Substitutions in a minibinder against the ribosomal processing cysteine protease Prp

The target is the ribosomal processing cysteine protease Prp from Eubacteriales.

Target sequence: MIRVTIMQDSLGEPVGFVTEGHAEYAEAGRDIICAAVSVLVLNAVNSVEQFTEDGFQAEQEQESGKIRFHFTEEPSVSGRLLIRSMILGLEQIQEEYGTDYLRLQFEEV

Starting binder sequence: MSLEEVFEKMIDIFEDFLENGEDPEELIEKLEDLYEELKEEDSPAAILVKLAIKQFNTLLAANEEVDSDKAGKNVLDTLKQAFEQ

The predicted pose of the binder on its target:
């Protein structure tokens, strides 16, 4: 199972996220879910970097594959849109394939 | 169709778009054709194609100065990066 935790500010705006989990299940369809999550997360980070001037930190732990991302300043309209688009994609995966493979969580910071 | 074949087909579609100077409507049409093919096979990989279309359109909406070539290149690079993992 993959877990994605979205950190929100007091207004409910996303300010960061953490992805966790291993593709330890060798069944068909689970590899596709991992691939879909990877595509969404990598696209969001790469797009914030290339198409916004937003300050952020992003780290990937090589062994676990864990990714941490957070804005270091107030995110722009574009930065918010890119992260919200990632969240909508993750919600779509949950809706289509169930929560056994991907769990999306929200925490206030 | 395997997960590898889906990635390879999407990568080929984005590479053709960039190399041949195709317009965005042609890119989306090819991706939608691939999506429909996968749905007819009941392939769970169809979601990857749907996400690529969404990512491309989101980039165009995120900043009016992002042209379709830059959006396509970013999606292509992301697909290649994810495929290698």
């Amino acid at each position: 199972m993959i877990r994605v935790t979205i950190m929100q500010d007091s207004l409910g705006e996303p300010v960061g996220f953490v992805t966790e989990g291993h593709a330890e299940y060798a069944e068909a369809g689970r590899d596709i879910i991992c691939a879909a999550v990877s595509v969404l997360v990598l696209n969001a980070v790469n797009s914030v970097e290339q198409f916004t001037e937003d300050g952020f930190q992003a780290e990937q732990e090589q062994e676990s594959g864990k990714i941490r991302f957070h804005f270091t300043e107030e995110p722009s309209v574009s930065g918010r849109l890119l992260i919200r688009s990632m969240i909508l994609g993750l919600e779509q995966i949950q809706e289509e394939y169930g929560t056994d493979y991907l769990r999306l969580q929200f925490e206030e910071v | 169709m395997s997960l590898e074949e889906v990635f390879e087909k999407m990568i080929d579609i984005f590479e053709d778009f960039l190399e041949n100077g195709e317009d965005p409507e042609e890119l989306i049409e090819k991706l939608e054709d691939l999506y429909e093919e996968l749905k007819e096979e009941d392939s769970p990989a169809a979601i990857l194609v749907k996400l690529a279309i969404k990512q491309f359109n989101t980039l165009l909406a995120a900043n009016e100065e992002v042209d379709s070539d830059k959006a396509g290149k970013n999606v292509l690079d992301t697909l290649k990066q994810a495929f290698e993992q």

All structures and outcomes described here are model predictions, and none comes from an experiment.

1. The first variant carries Pro44→Asn/Gln81→Asp. In the starting binder, Pro44 rests on target Ile32 and hydrogen-bonds through its backbone to target Tyr97, while Gln81 contacts target Leu42 and hydrogen-bonds to target Asn46. For this binder, the pair is predicted to hinder binding severely. Asn44 touches Ile32 and Tyr97 without the hydrogen bond, and the shorter Asp81 hardly reaches its partners, so either loss may contribute. The starting design remains the parent sequence.

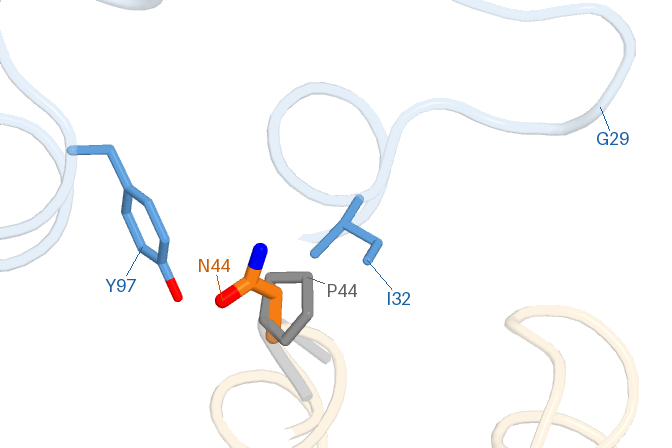
Pro44→Asn near target Gly29, Ile32 and Tyr97, with the old side chain gray, the new one orange and target residues blue. Each close-up shows one of several predicted models, with close polar atoms joined by dashes; the description keeps to bonds found in a majority of the models.

2. Ala45→Glu/Thr78→Arg changes an alanine touching target Ile32 and a threonine that sits against target Val39, Leu42 and Asn43 and hydrogen-bonds to Asn46. Predicted binding comes out much weaker than for the parent sequence. Glu45 still touches Ile32, but Arg78 loses Val39, and neither it nor binder Gln81 hydrogen-bonds to Asn46. Charges beside these nonpolar target residues are probably costly.

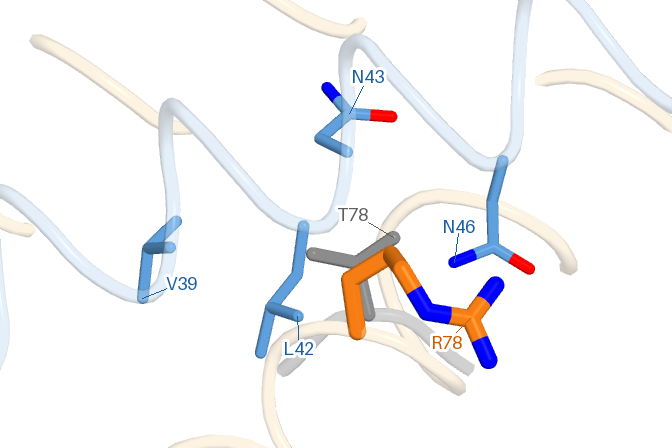
Thr78→Arg with target Val39, Leu42, Asn43 and Asn46.

3. Gln55→Met/Asp77→Arg replaces a glutamine that hydrogen-bonds to the backbone of target Val39 and touches Asn43, and an aspartate with no stable target contact. Under these substitutions, modelled binding is better, and the variant becomes the parent sequence. Met55 lies against Val39 and Asn43, while Arg77 contacts target Asn46 and forms a salt bridge with target Glu49. Binder Lys54 also gains a hydrogen bond to target Gln92. Turning a negative charge positive near Glu49 is a plausible benefit, although neither substitution is tested alone.

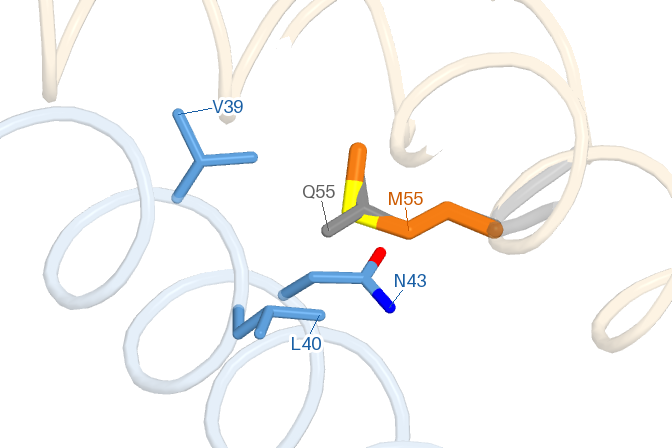
Gln55→Met with target Val39, Leu40 and Asn43.

4. Ala61→Leu/Asn74→Tyr alters an alanine that grazes target Leu81 and an asparagine that hydrogen-bonds to target Ser47 and touches Phe51. Predicted binding deteriorates sharply versus the parent sequence. Leu61 still only grazes Leu81. Tyr74 bonds to target Gln50 instead of Ser47, and binder Arg77 and Lys54 lose their salt bridge and hydrogen bond, respectively. The bulky ring may disturb the polar contacts around it.

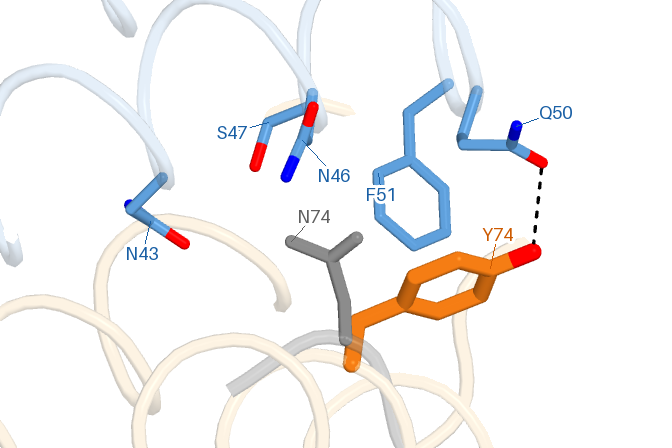
Asn74→Tyr with target Ser47, Gln50 and Phe51.

5. Leu51→Ile/Thr58→Tyr changes a leucine lying on target Ala36 and Leu40 and a threonine hydrogen-bonded to target Ser85. Computationally, this variant binds unfavorably compared with the parent sequence. Ile51 keeps the same partners, whereas Tyr58 trades the Ser85 bond for one to the backbone of target Leu81. A small hydroxyl side chain may fit better here, though the branching of isoleucine could also matter.

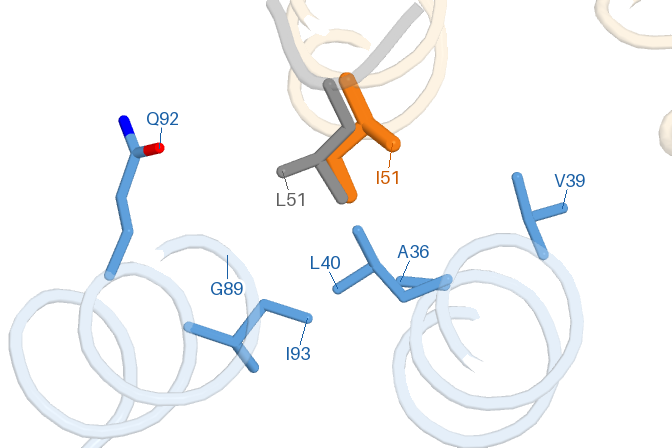
Leu51→Ile with target Ala36, Leu40 and Ile93.

6. Gln81→Leu/Gln85→Glu replaces one glutamine hydrogen-bonded to target Asn46 and another that skims target Gln60. The pair is predicted to hinder binding. Both new side chains meet the target only marginally. Binder Thr78 and Lys54 lose their hydrogen bonds, and binder Ala82 leaves target Val39. The leucine side chain cannot hydrogen-bond to Asn46, which may loosen this end of the helix.

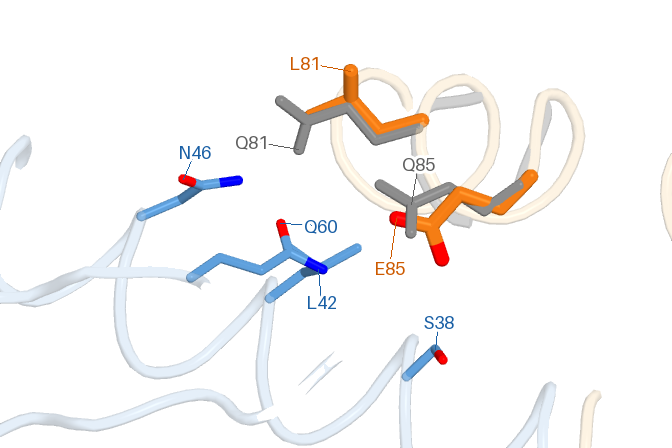
Gln81→Leu/Gln85→Glu with target Ser38, Leu42, Asn46 and Gln60.

7. Leu48→Lys/Gln81→Leu changes a leucine resting on target Ala35 and Ala36, together with the glutamine bonded to target Asn46. Computed binding comes out far weaker than for the parent sequence. The binder cannot be placed reliably on the target, so its new contacts are unknown. The milder decline in variant 6, which shares Leu81, suggests that a charge facing the nonpolar alanines adds to the damage.

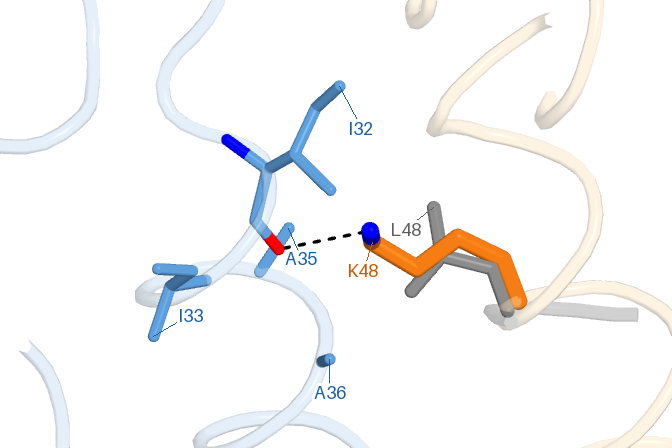
Leu48→Lys with target Ile32, Ile33, Ala35 and Ala36.

8. Leu59→Phe/Ala82→Gln enlarges side chains that touch target Phe51 and Val39, respectively. Under these substitutions, predicted binding is much worse. Each new residue keeps the same partner, so the contacts do not explain the result. Crowding at either site is one possibility.

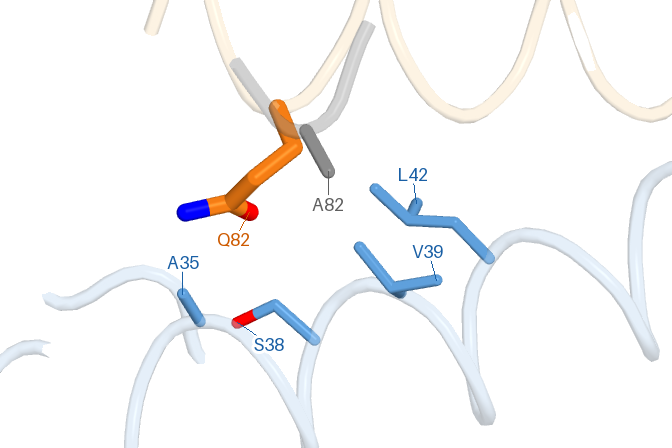
Ala82→Gln with target Ala35, Ser38, Val39 and Leu42.

9. Leu51→Glu/Ala82→Phe replaces the leucine on target Ala36 and Leu40 and the alanine on target Val39. Modelled binding deteriorates greatly versus the parent sequence. Glu51 retains only Leu40, while Phe82 spreads across target Ala35, Ser38, Val39 and Leu42. Added contact need not mean a better fit: the ring may wedge the helices apart, and a carboxylate beside Leu40 is probably expensive to desolvate.

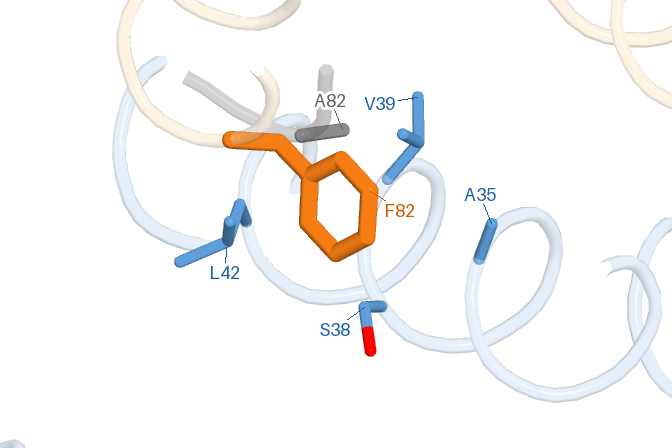
Ala82→Phe with target Ala35, Ser38, Val39 and Leu42.

10. Val66→Lys/Asn74→Ile alters residues that both touch target Phe51, the asparagine also bonding to target Ser47. Computationally, this binder compares unfavorably with the parent sequence. Lys66 has no lasting target contact, and Ile74 lies against target Asn46, Gln50 and Phe51 without the Ser47 bond. The backbone bond from binder Ala62 to target Ser78 also disappears. These losses appear to outweigh a new bond from binder Lys70 to the Gln50 backbone.

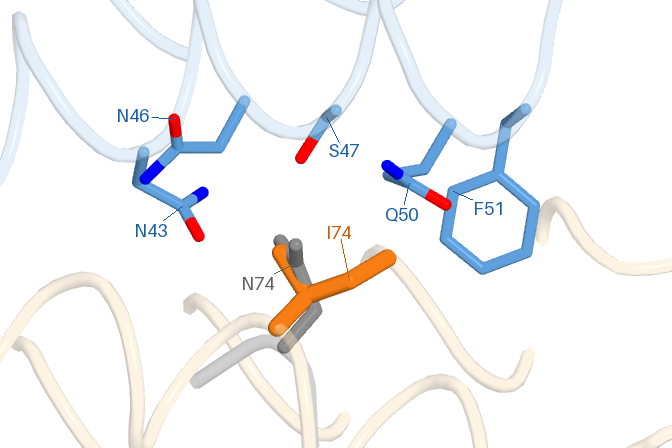
Asn74→Ile with target Asn46, Ser47, Gln50 and Phe51.

11. Ile47→Ala/Leu48→Val shortens an isoleucine touching target Tyr97 and the leucine on target Ala35 and Ala36. For this binder, the change is expected to hinder binding. Both smaller residues merely brush the target, and binder Pro44, Thr58 and Ala62 lose their hydrogen bonds to it. Nonpolar bulk here probably helps seat the whole helix.

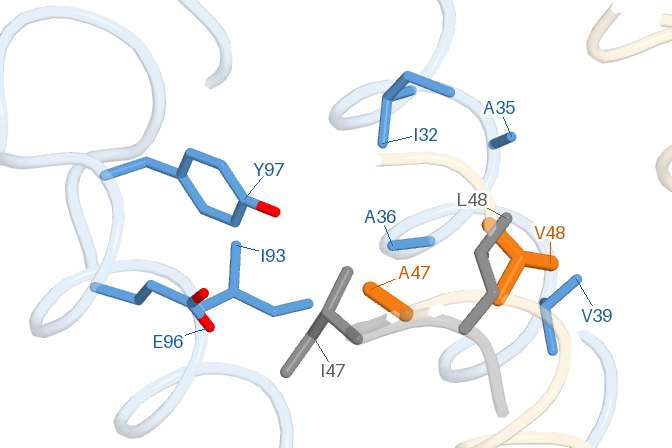
Ile47→Ala/Leu48→Val with target Ile32, Ala35, Ala36, Val39 and Tyr97.

12. Gln81→His/Ala82→Leu replaces the glutamine bonded to target Asn46 and the alanine on target Val39. Predicted binding comes out much weaker than for the parent sequence. His81 only grazes target Leu42, Leu82 reaches target Ser38, Val39 and Leu42, and binder Arg77 loses its salt bridge. Glutamine, phenylalanine and leucine at position 82 all accompany large declines, which suggests limited room, although each comes with a second substitution.

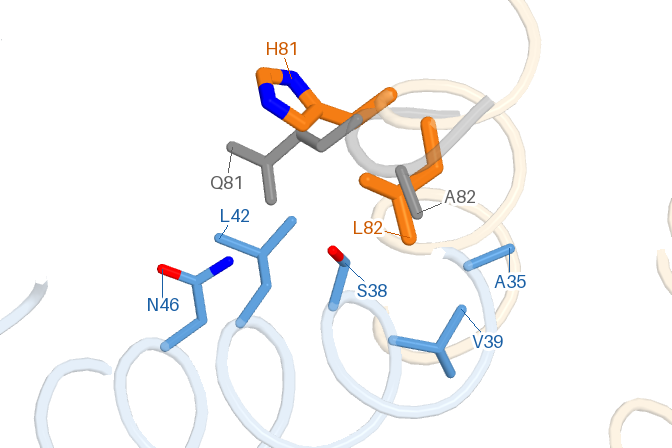
Gln81→His/Ala82→Leu with target Ser38, Val39, Leu42 and Asn46.

13. Asn74→Ile/Arg77→His changes the asparagine bonded to target Ser47 and the arginine that touches target Asn46 and pairs with Glu49. Under these substitutions, computed binding is worse. Ile74 again lies on target Asn46, Gln50 and Phe51, while His77 scarcely reaches Asn46. Loss of the Ser47 bond and the salt bridge is the likely cost, histidine being shorter than arginine and mostly uncharged.

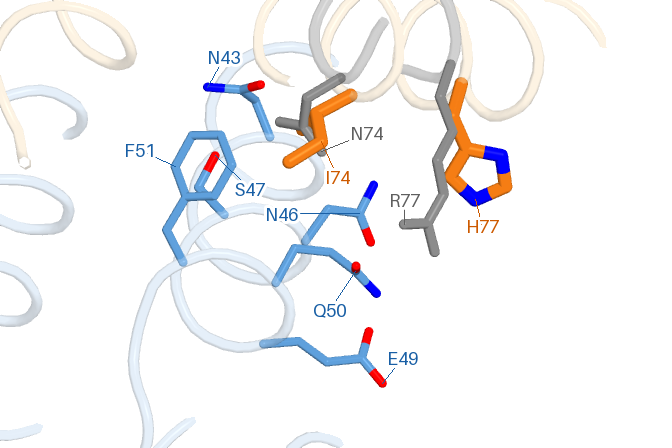
Asn74→Ile/Arg77→His with target Asn46, Ser47, Glu49 and Phe51.

14. Thr58→Tyr/Lys70→Trp replaces the threonine bonded to target Ser85 and a lysine lying against target Phe51. Predicted binding deteriorates markedly versus the parent sequence. Trp70 keeps the Phe51 contact, and Tyr58 touches target Leu81 and Ser85 but hydrogen-bonds to neither. As in variant 5, the missing Ser85 bond may matter, and the large rings may be hard to accommodate.

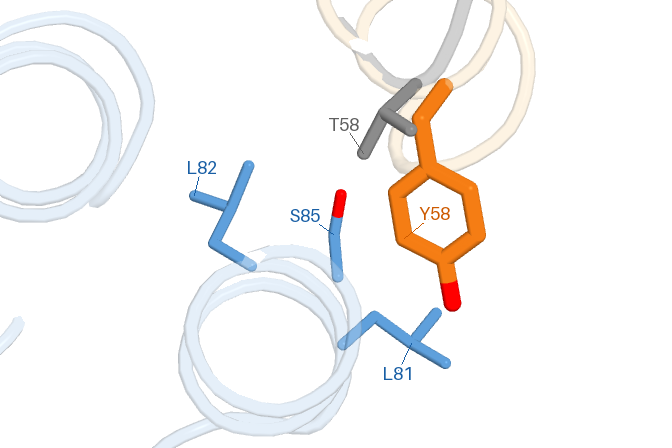
Thr58→Tyr with target Leu81, Leu82 and Ser85.

15. Pro44→Ala/Asn74→Arg alters the proline on target Ile32 and Tyr97 and the asparagine bonded to target Ser47. Computationally, this variant binds far less favorably than the parent sequence. Ala44 keeps the backbone bond to Tyr97 but loses the packing. Arg74 bonds to target Gln50 in place of Ser47, and binder Arg77 loses its salt bridge. The resemblance to variant 4 suggests that large residues at position 74 interfere with Arg77.

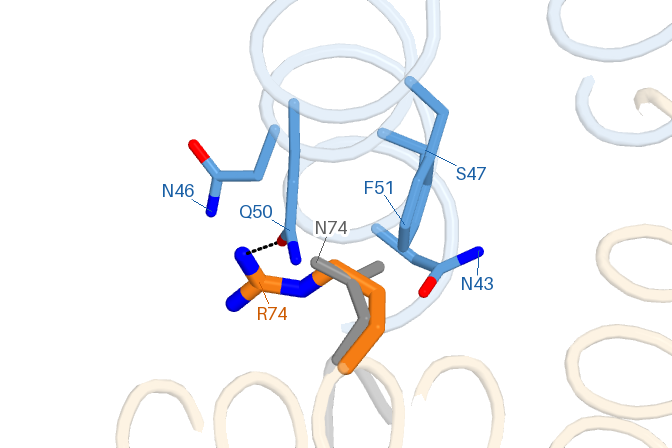
Asn74→Arg with target Asn46, Ser47, Gln50 and Phe51.

16. Ala52→Val/Ala61→Gly changes one alanine with no stable target contact and another that grazes target Leu81. The pair is predicted to help binding, and the variant becomes the parent sequence. Val52 lightly touches target Val39, and Gly61 makes no lasting contact. Binder Leu48 shifts from target Ala35 to Val39, binder Ile47 gains target Ile93 and Glu96, and binder Leu51 leaves target Ala36. The new residues' own contacts explain little, but the helix may settle into a better position.

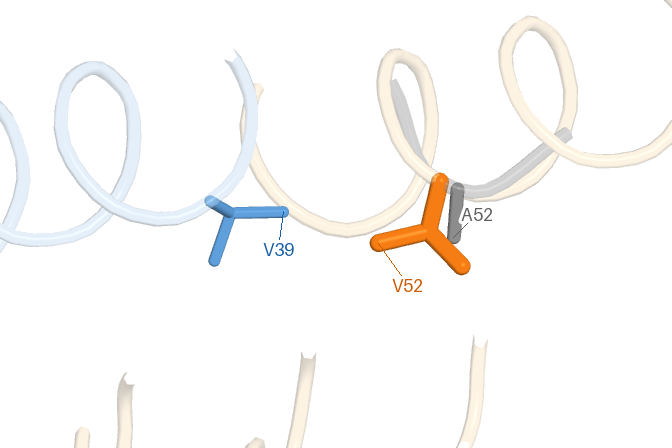
Ala52→Val with target Val39.

17. Pro44→Glu/Leu59→Asn replaces the proline that touches target Ile32 and bonds through its backbone to Tyr97, and the leucine on target Phe51. Under these substitutions, modelled binding is better, and the variant becomes the parent sequence. Glu44 rests against target Tyr25 and hydrogen-bonds to it. Asn59 keeps Phe51 and adds hydrogen bonds to target Asn43 and Ser47. A small amide plausibly satisfies polar groups that leucine and phenylalanine cannot, and Glu44 finds a partner that Asn44 and Ala44 do not, but the contributions cannot be separated.

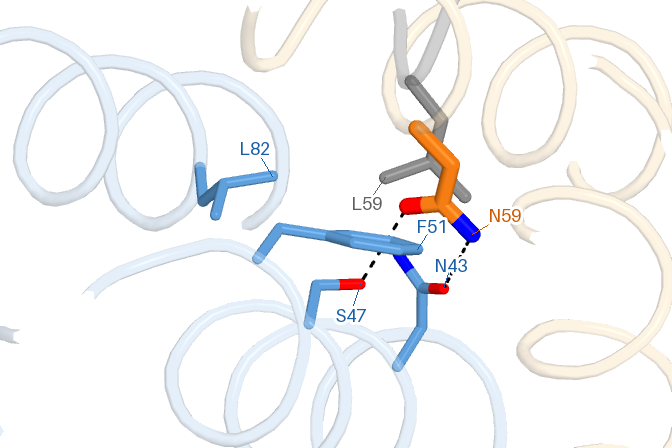
Leu59→Asn with target Asn43, Ser47, Phe51 and Leu82.

18. Ile47→Leu/Met55→Gln changes an isoleucine that skims target Ile32, Ile93 and Tyr97 and a methionine lying on target Val39, Leu40 and Asn43. Predicted binding holds about steady, and the parent sequence is retained. Leu47 settles on Tyr97, while Gln55 regains the bond to the Val39 backbone but gives up Leu40. Binder Lys54 loses its bond to target Gln92. Gains and losses may cancel, and the result hints that Arg77 matters more than Met55 in variant 3.

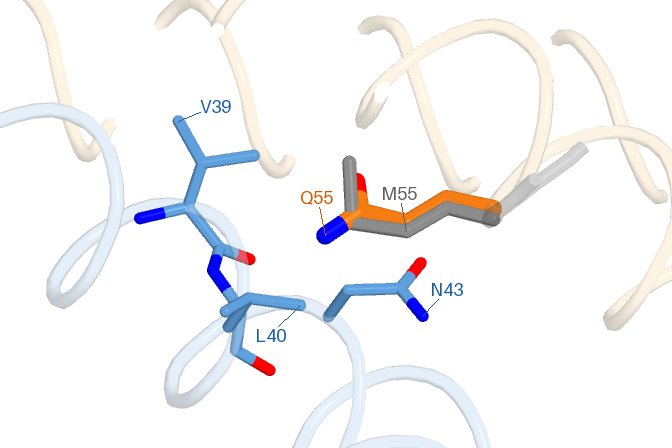
Met55→Gln with target Val39, Leu40 and Asn43.

The best design is variant 17, which carries Pro44→Glu/Ala52→Val/Gln55→Met/Leu59→Asn/Ala61→Gly/Asp77→Arg. It is predicted to bind far better than the starting design, and its interface is modelled with confidence.

Final binder sequence: MSLEEVFEKMIDIFEDFLENGEDPEELIEKLEDLYEELKEEDSEAAILVKLVIKMFNTNLGANEEVDSDKAGKNVLRTLKQAFEQ

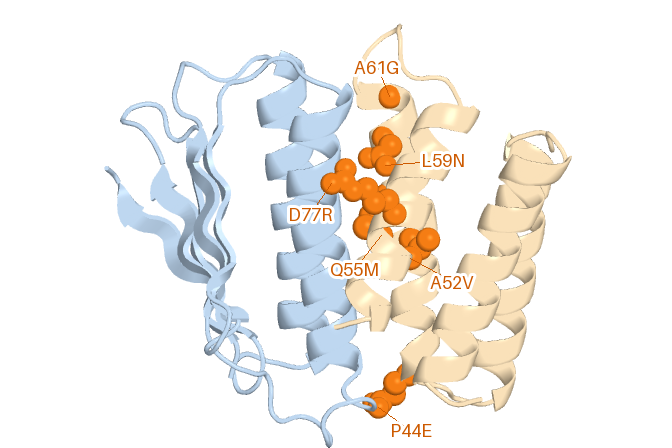
The final complex, with the target pale blue, the binder pale orange and side chains that differ from the start as orange spheres.

The predictions favor nonpolar binder side chains against the target surface formed by Ile32, Ala35, Ala36, Val39 and Leu40. Binder Leu3, Phe7, Leu48, Leu51 and Met55 cover it, with a small Ala82 alongside, although glutamine appears tolerable at position 55. Valine at 52 and glycine at 61 are favored as a pair despite little direct contact.

Around target Asn43, Asn46 and Ser47, the predictions favor hydrogen-bonding side chains, namely binder Asn59, Asn74, Thr78 and Gln81, with Arg77 supplying a positive charge for target Glu49. Binder Ala62 and Val66 help cover target Phe51, while binder Glu44, Lys54 and Thr58 bond to target Tyr25, Gln92 and Ser85, respectively.

Because all substitutions come in pairs, advice on single positions is inferred. Within that limit, the predictions argue against charges at binder positions 45, 48, 51 and 78, shorter side chains at 47 and 48, tyrosine at 58, replacement of Asn74 or Gln81, and bulky residues at 82.